# A nanobody against a Cupriavidus transcriptional regulator, substitution by substitution

Our target was a transcriptional regulator from Cupriavidus, or possibly one domain of it: MNTPLNQSALASAVDALGGLSKAATALNVTTNRLANWLKRGVPAERCPDIEAATGVPCEVLRPDVNWQVLRRIPTHVHSNGELQQSVVSGDER

Our starting binder was a nanobody of 118 residues: EVQLVESGGGLVQPGGSLRLSCAASGYTVSRATNGWYRQAPGKGREFVAAILSDGSTYYADSVKGRFTISRDNSKNTVYLQMNSLRAEDTAVYYCAAYVRRGVIKQYWGQGTQVTVSS

The predicted pose of the binder on its target:
């Protein structure tokens, strides 16, 4: 099996943004570059932008990347409605 | 207000099974990405499984073939069926949701402990 990138996950993200052209605009890349990502994989550094735009997690887009090291998980809730994986009590009120 | 409530954790012997539930409120699970993460003592959070709004599912290599993520839209609940459990699966399991509130925001449950021990 060649390196199975989660192209189906990126394709789902592109579809959520309204197709290749609209997704390229939303992600500030050319359509050629986005099409190449669909064939070869998305760069790790762009996964957070795609997650923020679509809800498709970085860990799904690039499961080969050690996201625990790269994105350093904050330990506190910041701003209303946003929670970190370790604390929920502030939102339950 | 988005809330996620996990249940179903517990103590189980190696080779056993558990089903975790994540009861969601404040959003519709079929319109969001839902996932499970876990954190063992002294380690960082680890991705376990996700189900995207289109129904497609994704798993970490370490659980593939043993764990199944699913959802019941009528109950607005996400599940993680865990089979063939191993000591390495011992962790607090967190339900996560990626919900559009203007922009995509990430929400977490409080976690449920799973302990695999003889």

Residues are numbered sequentially along each chain, without an antibody numbering scheme. The site joined a target helix bearing Ala9 and Ser12 to the stretch from Glu51 to Val60, where a loop of Gly55, Val56 and Pro57 linked two helical segments. The binder's CDR2 faced the Ala9 helix, CDR1 met the loop, and CDR3 lay over the loop and the helix before it. Framework residues reached target Glu59, Val60, Gln68 and Ile73.

All the structures and binding effects here were computed, and none was measured in a laboratory. Each trial began from the best design so far, which we will call the reference.

## Trial 1: L52V/Y107H

We began with two substitutions together. In CDR2, Leu52 rested against target Val56, while in CDR3, Tyr107 lay on target Gly81 and hydrogen-bonded to its backbone.

In terms of predicted binding, L52V/Y107H was a large step backward, and the starting design remained the reference. The variant could not be placed reliably on the target. Both side chains had become shorter and may have lost their reach, but this trial could not separate their effects.

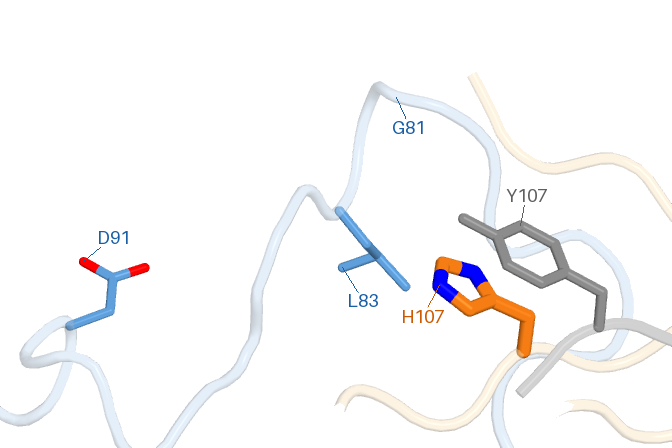
Y107H near target Gly81, Leu83 and Asp91, with the old side chain in gray, the new one in orange and the target's residues in blue. Each close-up shows one of several predicted models, with close polar atoms joined by dashes; the text follows the consensus of the predictions, so the two can differ.

## Trial 2: Y58R

Tyr58 in CDR2 became arginine. The tyrosine had leaned on target Ala9 and Val60 and made a hydrogen bond to the Ala9 backbone.

With Y58R in place, the binder was predicted to fall far short of the reference, which stayed unchanged. No dependable model of the complex emerged. A flexible, charged side chain was probably a poor replacement for a ring on this small nonpolar patch.

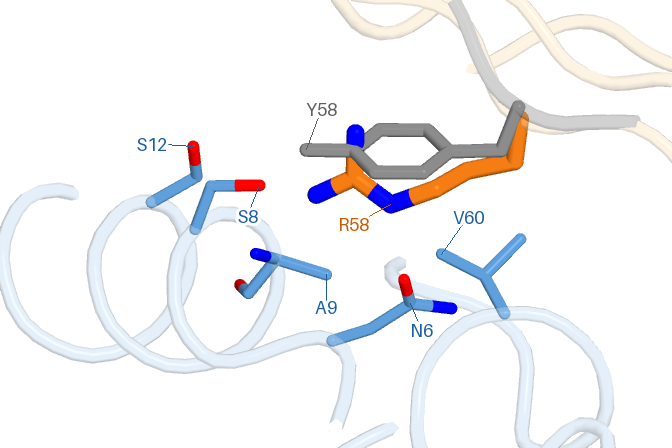
Y58R, laid onto the earlier design's pose, near target Ser8, Ala9, Ser12 and Val60.

## Trial 3: D54E

Next, Asp54 in CDR2, which hydrogen-bonded to target Ser12, was lengthened to glutamate.

The prediction for D54E was essentially no change from the reference, and it was not kept. Glu54 made the same bond, while the binder shifted and its Arg45 lost contact with target Ile73. Either acid could apparently serve the serine hydroxyl.

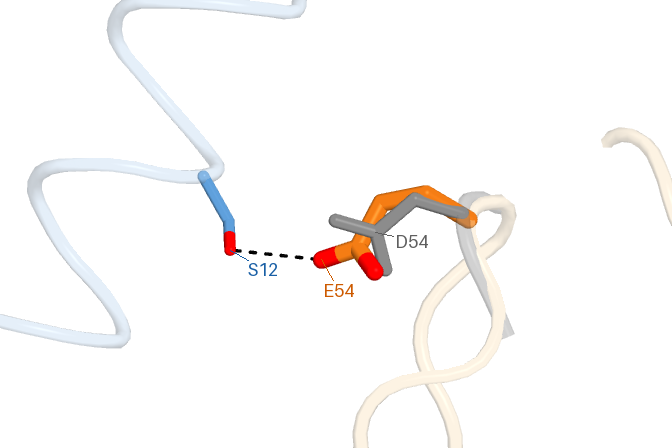
D54E beside target Ser12.

## Trial 4: L52G

Here glycine replaced Leu52, removing the CDR2 side chain that touched target Val56.

The mutant's predicted binding was greatly diminished, so leucine stayed. There was no trustworthy pose to inspect. The loss of nonpolar contact may have mattered, and glycine may also have loosened the loop.

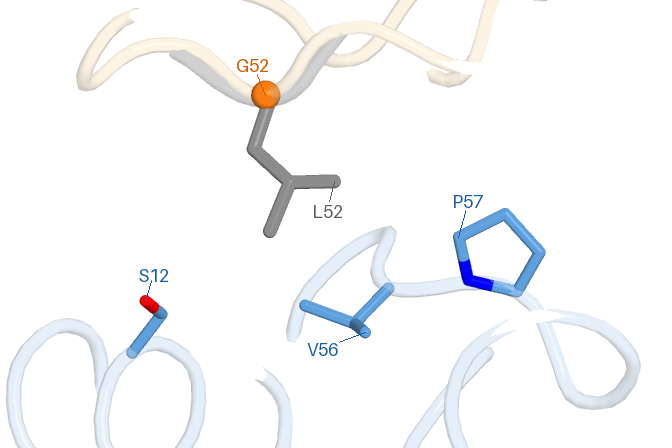
L52G, overlaid on the earlier design's pose, with target Ser12, Val56 and Pro57.

## Trial 5: Q106I

We then moved to CDR3, where Gln106, which had no consistent contact with the target, became isoleucine.

The Q106I variant was predicted to be better able to bind, and it became the reference. Ile106 itself only grazed target Glu51 and Arg71. Elsewhere, binder Tyr37 and Arg45 came to rest on target Arg71, and binder Ile104 formed a backbone-to-backbone hydrogen bond with target Ala52. Binder Arg45 gave up its backbone bond to target Gln68, and binder Leu52 left target Val56. The benefit may therefore have been indirect, with the branched side chain favoring an extended CDR3 backbone.

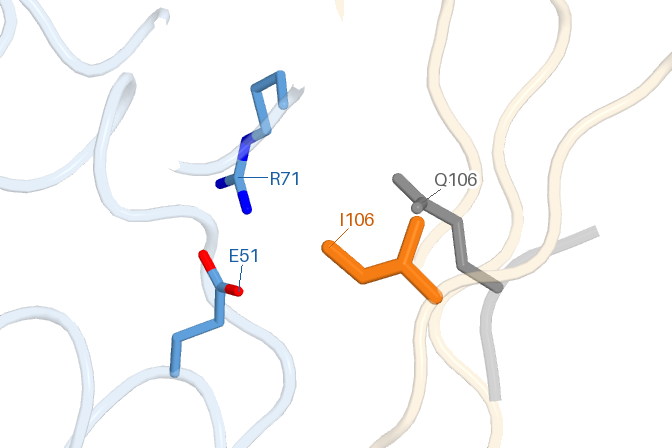
Q106I with target Glu51 and Arg71.

## Trial 6: Y98W/I104F

Two CDR3 side chains grew at once. Tyr98 had lain across target Glu51, Gly55 and Pro57. Ile104, besides its backbone bond, had touched target Ala52, Thr54 and Gly55.

In the computation, Y98W/I104F appeared to boost binding, and both substitutions were carried forward. Trp98 kept the old contacts and added a hydrogen bond to target Glu51, presumably through its ring NH. Phe104 likewise kept its predecessor's contacts and extended to target Ala53. The pose shifted, and binder Arg100 lost its bond to that alanine's backbone. Broader rings plausibly covered this helix end better, although neither substitution could take the credit alone.

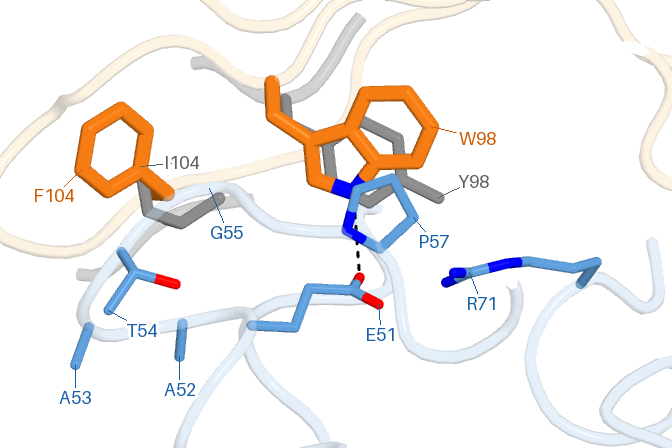
Y98W/I104F with target Glu51, Ala52, Ala53, Thr54, Gly55 and Pro57.

## Trial 7: I106L

In the reference as it now stood, Ile106 of CDR3 touched Val88 and Ser89 in the target's tail. It was exchanged for its isomer, leucine.

In terms of modelled binding, I106L was neither a gain nor a loss, so isoleucine remained. Leu106 settled against target Arg71 instead. The easy exchange of partners suggested that those particular tail contacts were dispensable.

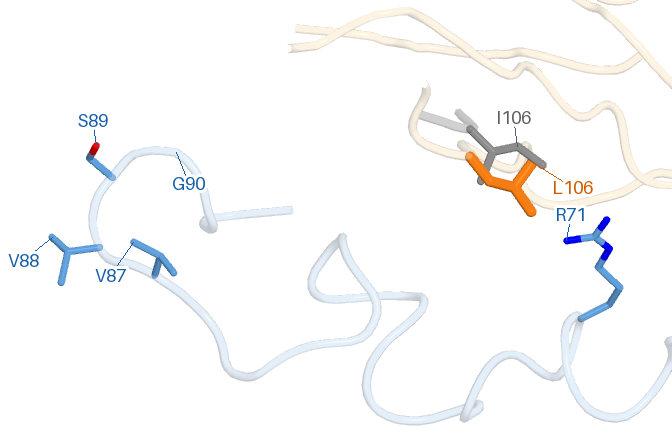
I106L with target Arg71, Val88 and Ser89.

## Trial 8: K105Y

Next door in CDR3, Lys105, which only brushed target Asp91, became tyrosine.

With K105Y in place, the binder was expected roughly to match the reference, and lysine was retained. Tyr105 found no lasting partner, and binder Tyr58 lost a hydrogen bond it had been making to target Ser8. An aromatic ring seemed to offer little where it had no surface to rest on.

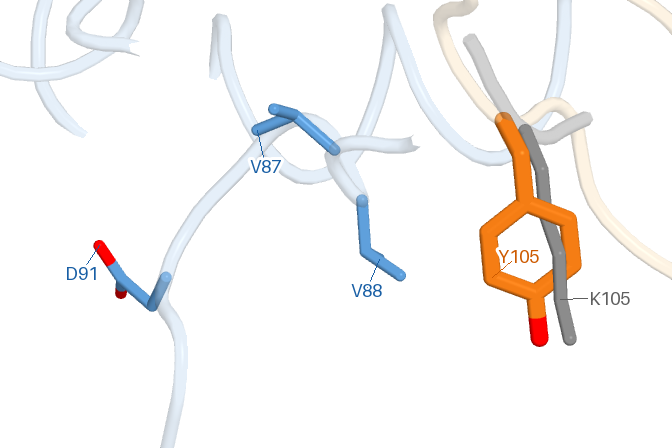
K105Y near target Val87, Val88 and Asp91.

## Trial 9: V103R

Arginine then replaced Val103, a CDR3 residue that sat against target Ala52.

For V103R, the computed result was no real change, and valine stayed. Arg103 touched target Ala52 and Ala53, formed a salt bridge with target Asp49 and hydrogen-bonded to its backbone. Why did those additions bring no advantage? Perhaps the cost of ordering a long, charged side chain and stripping away its water offset them.

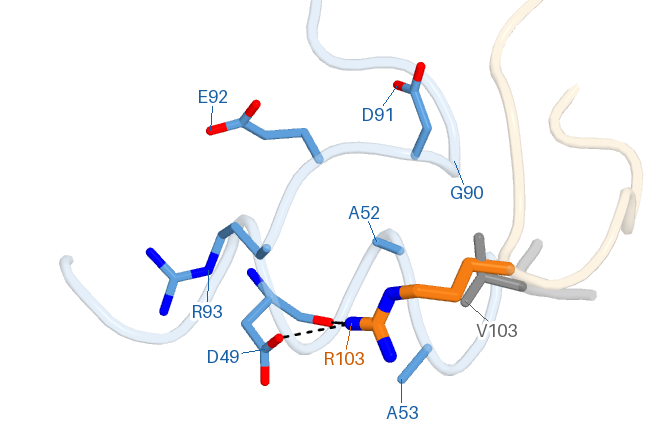
V103R with target Asp49, Ala52 and Ala53.

## Trial 10: T33V

In CDR1, Thr33 hydrogen-bonded to the backbone of target Gly55 and touched target Pro57. Valine has nearly the same shape, with a methyl group in place of the hydroxyl.

The T33V mutant's modelled binding was sharply diminished, and it was set aside. Val33 held no stable contact and the binder moved. Its Arg45 left target Ile73, while its Asp54 and Tyr58 lost their bonds to target Ser12 and Ser8, respectively. The threonine hydroxyl had probably helped hold the whole interface in register.

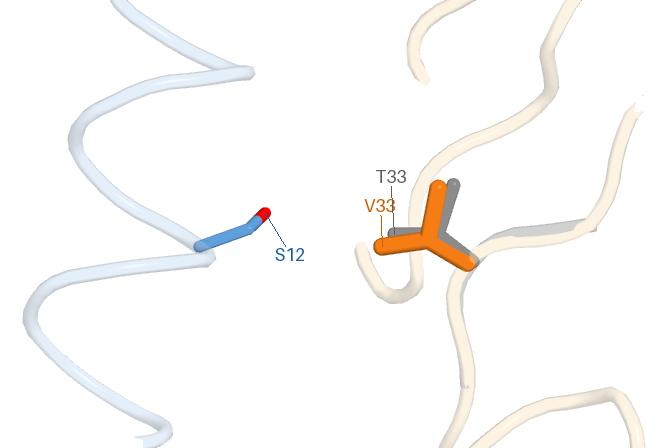
T33V, with the old binder laid onto the new pose and target Ser12 drawn.

## Trial 11: S53W

Back in CDR2, Ser53 had no regular partner on the target. It became tryptophan.

The S53W variant was predicted to bind the target better, and it became the reference. Trp53 spread across target Ser12, Ala13 and Ala16 on one side and target Thr54 and Val56 on the other. The pose adjusted, and binder Tyr58 traded its bond to target Ser8 for one to the backbone of target Gln7. The large ring seemed to bridge two parts of the site that serine could not reach.

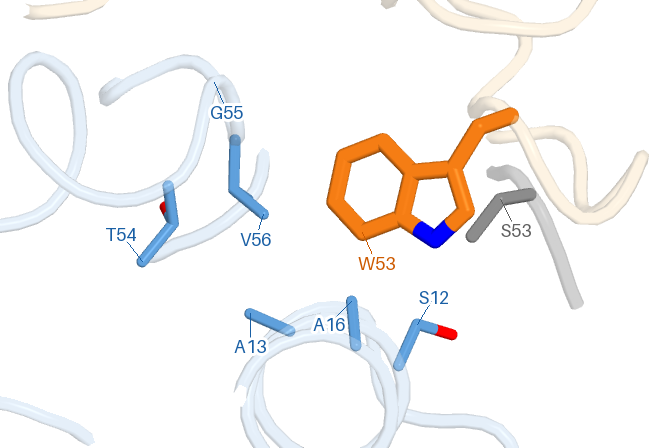
S53W with target Ser12, Ala13, Ala16, Thr54 and Val56.

## Trial 12: L52G/F104N

This trial changed two loops. Leu52 of CDR2, now against target Ala9, became glycine. Phe104 of CDR3, which covered target Ala52 through Gly55 and shared a backbone bond with Ala52, became asparagine.

By prediction, L52G/F104N appeared to compromise binding severely, and neither substitution was kept. No convincing bound arrangement was found. L52G alone had been very damaging in an earlier design, so we could not tell how much the asparagine contributed.

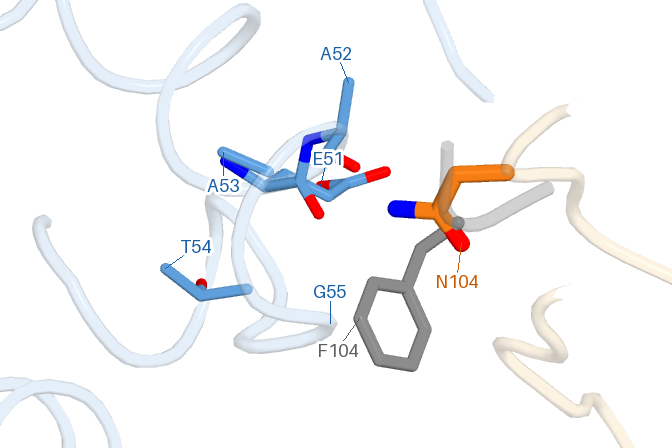
F104N, superimposed on the earlier design's pose, with target Glu51 through Gly55.

## Trial 13: A50Y/W53L

Within CDR2, Ala50, in slight contact with target Pro57 and Val60, grew to tyrosine. At the same time, Trp53, which spanned the target's Ser12 helix, Thr54 and Val56, shrank to leucine.

In terms of expected binding, the pair was a long step backward, and the reference stood. Tyr50 pressed on target Pro57, Glu59 and Val60 and hydrogen-bonded to Glu59, but Leu53 only skimmed target Thr54. Binder Phe47 left target Val60, binder Leu52 left target Ala9, and binder Tyr58 lost its bond to target Gln7. The missing tryptophan, crowding by the new tyrosine, or both could have been responsible.

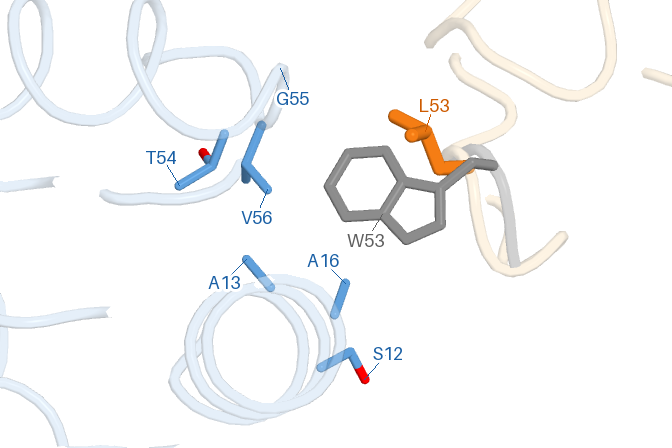
W53L with target Ser12, Ala13, Ala16, Thr54 and Val56.

## Trial 14: F104S

Now Phe104 was changed on its own, with serine replacing the CDR3 ring that lay over target Ala52 through Gly55.

With F104S in place, the binder underperformed the reference in the prediction, so phenylalanine stayed. Ser104 kept both the contact and the backbone bond with target Ala52, and added a hydrogen bond to the target's Gly55 backbone. Binder Arg100 bonded to the backbone of target Ala53 and touched target Thr54, while binder Leu52 lost target Ala9. These new interactions apparently could not repay the loss of the ring's broad coverage.

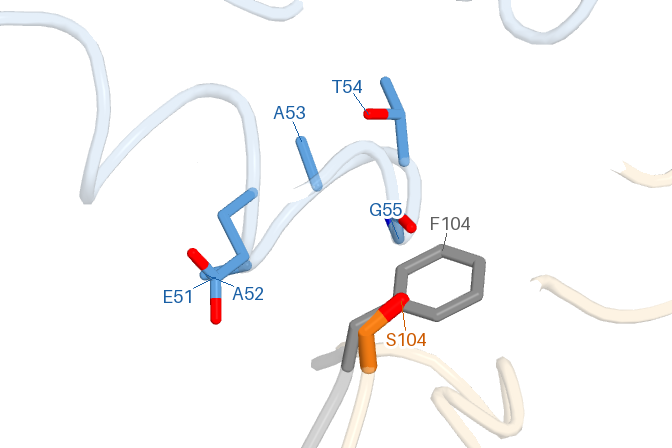
F104S with target Glu51 through Gly55.

## Trial 15: V103T

Val103 of CDR3, still resting on target Ala52, became the similarly shaped but polar threonine.

The mutant's computed binding was preserved, and the reference did not change. Thr103 touched the same alanine, and binder Tyr58 switched its hydrogen bond from target Gln7 back to Ser8. Taken with the arginine trial, this suggested a tolerant position at the edge of the interface.

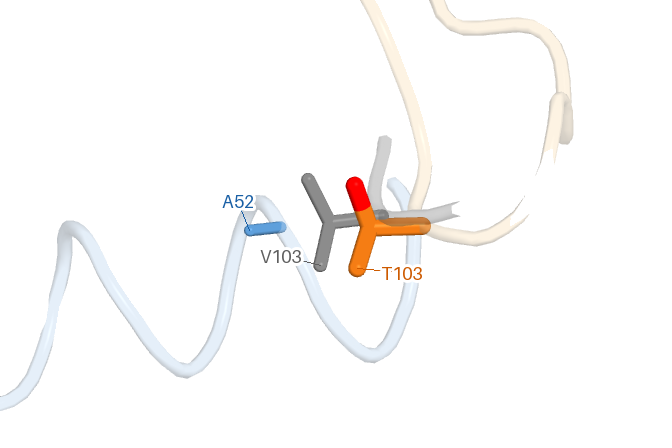
V103T beside target Ala52.

## Trial 16: Y58L

Leucine took the place of Tyr58 in CDR2. In this reference, the tyrosine hydrogen-bonded to the backbones of target Gln7 and Ala9 and lay against target Ala9 and Val60.

The Y58L variant was predicted to be far less able to bind and was dropped. Of those partners, Leu58 kept only Val60. Binder Phe47 lost its own contact with that valine, although binder Trp53 gained one with target Gly55. Nonpolar character alone seemed insufficient without the tyrosine's reach and hydroxyl.

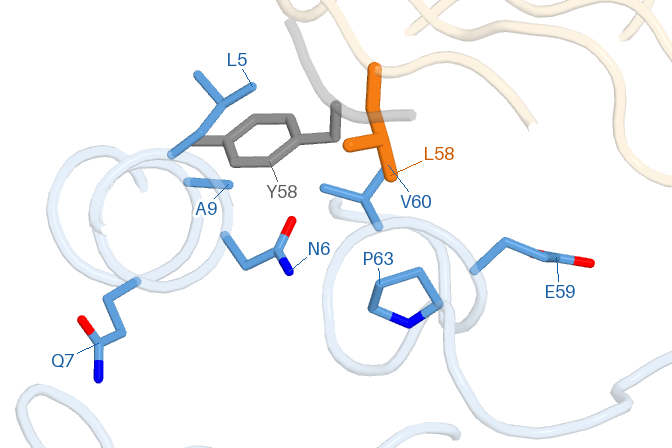
Y58L with target Gln7, Ala9, Glu59 and Val60.

## Trial 17: Y58R

Arginine was tried again at this CDR2 position, now in the reference carrying Trp53, where Tyr58 engaged target Gln7, Ala9 and Val60.

The computed verdict on Y58R was a major regression, and tyrosine was retained. As before, the binder could not be positioned with confidence. Arginine has length and can donate hydrogen bonds, so the position probably depended on something more specific, such as a rigid, uncharged ring with a polar tip.

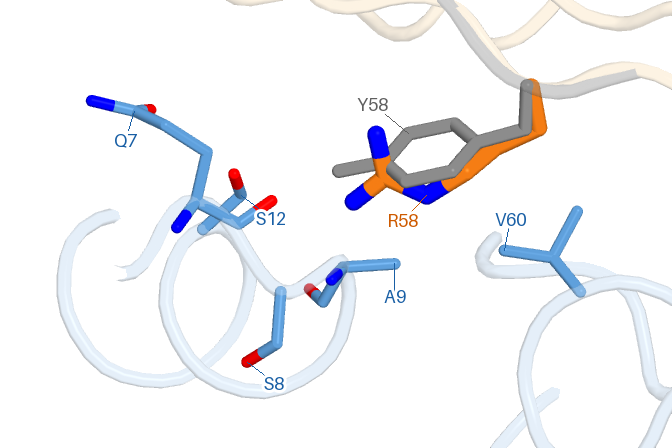
Y58R, placed on the earlier design's pose, with target Gln7, Ser8, Ala9 and Val60.

## Trial 18: W53N

Trp53 of CDR2, in contact with target Ser12, Ala13, Ala16, Thr54 and Val56, became asparagine.

In the modelling, W53N appeared to compromise binding, and it was not adopted. Like the original serine, Asn53 made no persistent contact. The pose shifted, binder Leu52 left target Ala9, and binder Tyr58 lost its bond to target Gln7 while touching target Leu5. A small polar side chain was presumably unable to fill the space between the two parts of the site.

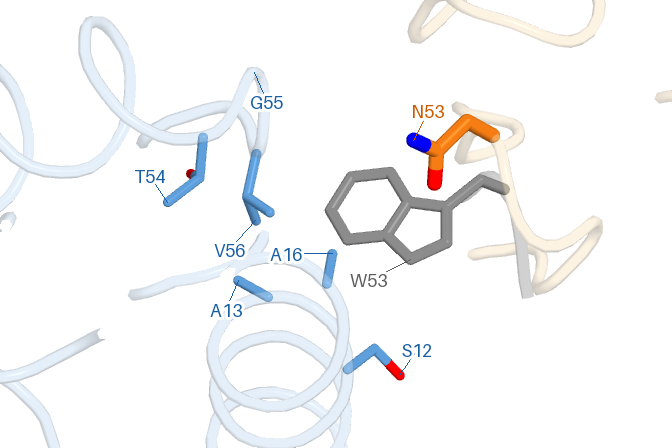
W53N with target Ser12, Ala13, Ala16, Thr54 and Val56.

## Trial 19: Y58T/F104L

Here two aromatic residues were exchanged together. Tyr58 of CDR2, the partner of target Gln7, Ala9 and Val60, became threonine. Phe104 of CDR3, over target Ala52 through Gly55, became leucine.

In terms of predicted binding, Y58T/F104L fell far behind the reference and was discarded. No reliable pose was available to explain the result. The other substitutions at position 58 made threonine a plausible cause, but the leucine's share remained unknown.

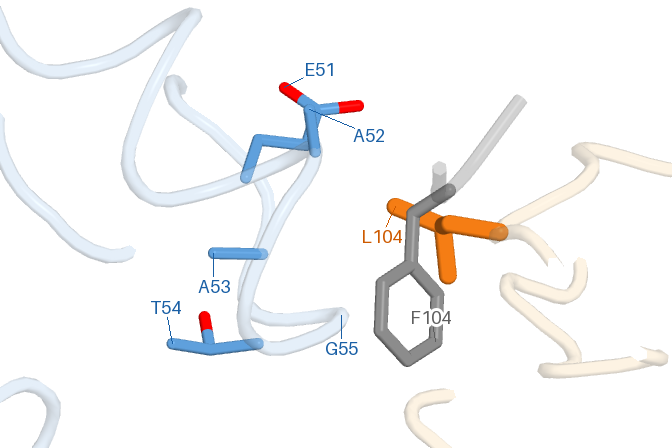
F104L, laid onto the earlier design's pose, with target Glu51 through Gly55.

## The final design: S53W/Y98W/I104F/Q106I

The best design overall was the one reached in trial 11. It was predicted to bind far better than the starting nanobody, and its interface was modelled with confidence.

This was its sequence: EVQLVESGGGLVQPGGSLRLSCAASGYTVSRATNGWYRQAPGKGREFVAAILWDGSTYYADSVKGRFTISRDNSKNTVYLQMNSLRAEDTAVYYCAAWVRRGVFKIYWGQGTQVTVSS

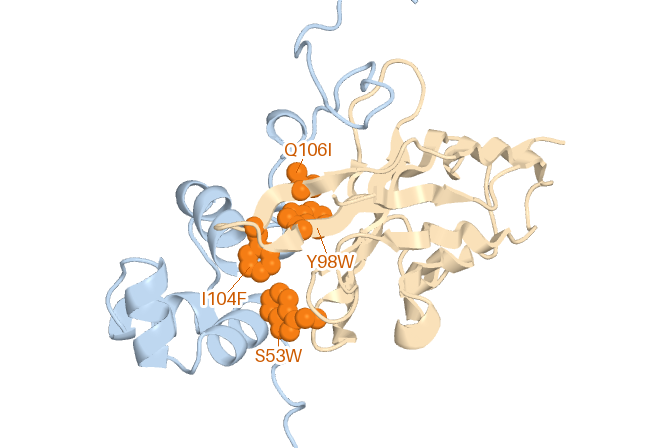
The whole final complex, with the target in pale blue, the binder in pale orange and the side chains that differ from the start as orange spheres.

## What this target wanted from a binder

The predictions favored broad aromatic side chains laid over the target's small residues and exposed backbone. Tryptophan at binder position 53 bridged the target's Ser12 helix to Thr54 and Val56. Phenylalanine at 104 covered target Ala52 through Gly55, and tryptophan at 98 bonded to target Glu51, though it was never tested alone. At binder position 106, isoleucine was preferred to glutamine, and leucine did about as well as isoleucine.

They also favored keeping the binder's original anchors: Thr33 with its hydroxyl at the target's Gly55 backbone, Tyr58 against target Gln7, Ala9 and Val60, and leucine over glycine at 52. Either acid at binder position 54 served target Ser12. In the framework, Tyr37, Arg45, Phe47, Tyr94 and Trp108 together met target Glu59, Val60, Arg71 and Ile73, but no trial probed their importance.

What the predictions argued against was removing the hydroxyl at binder position 33, replacing Tyr58, putting glycine at 52, or trading the rings at 53 and 104 for small polar groups. Positions 103 and 105 tolerated the substitutions tried without rewarding them, even when a salt bridge formed. On this target, the modelled advantage lay in close aromatic coverage of the central site, held in place by well-positioned hydrogen bonds to the target's backbone.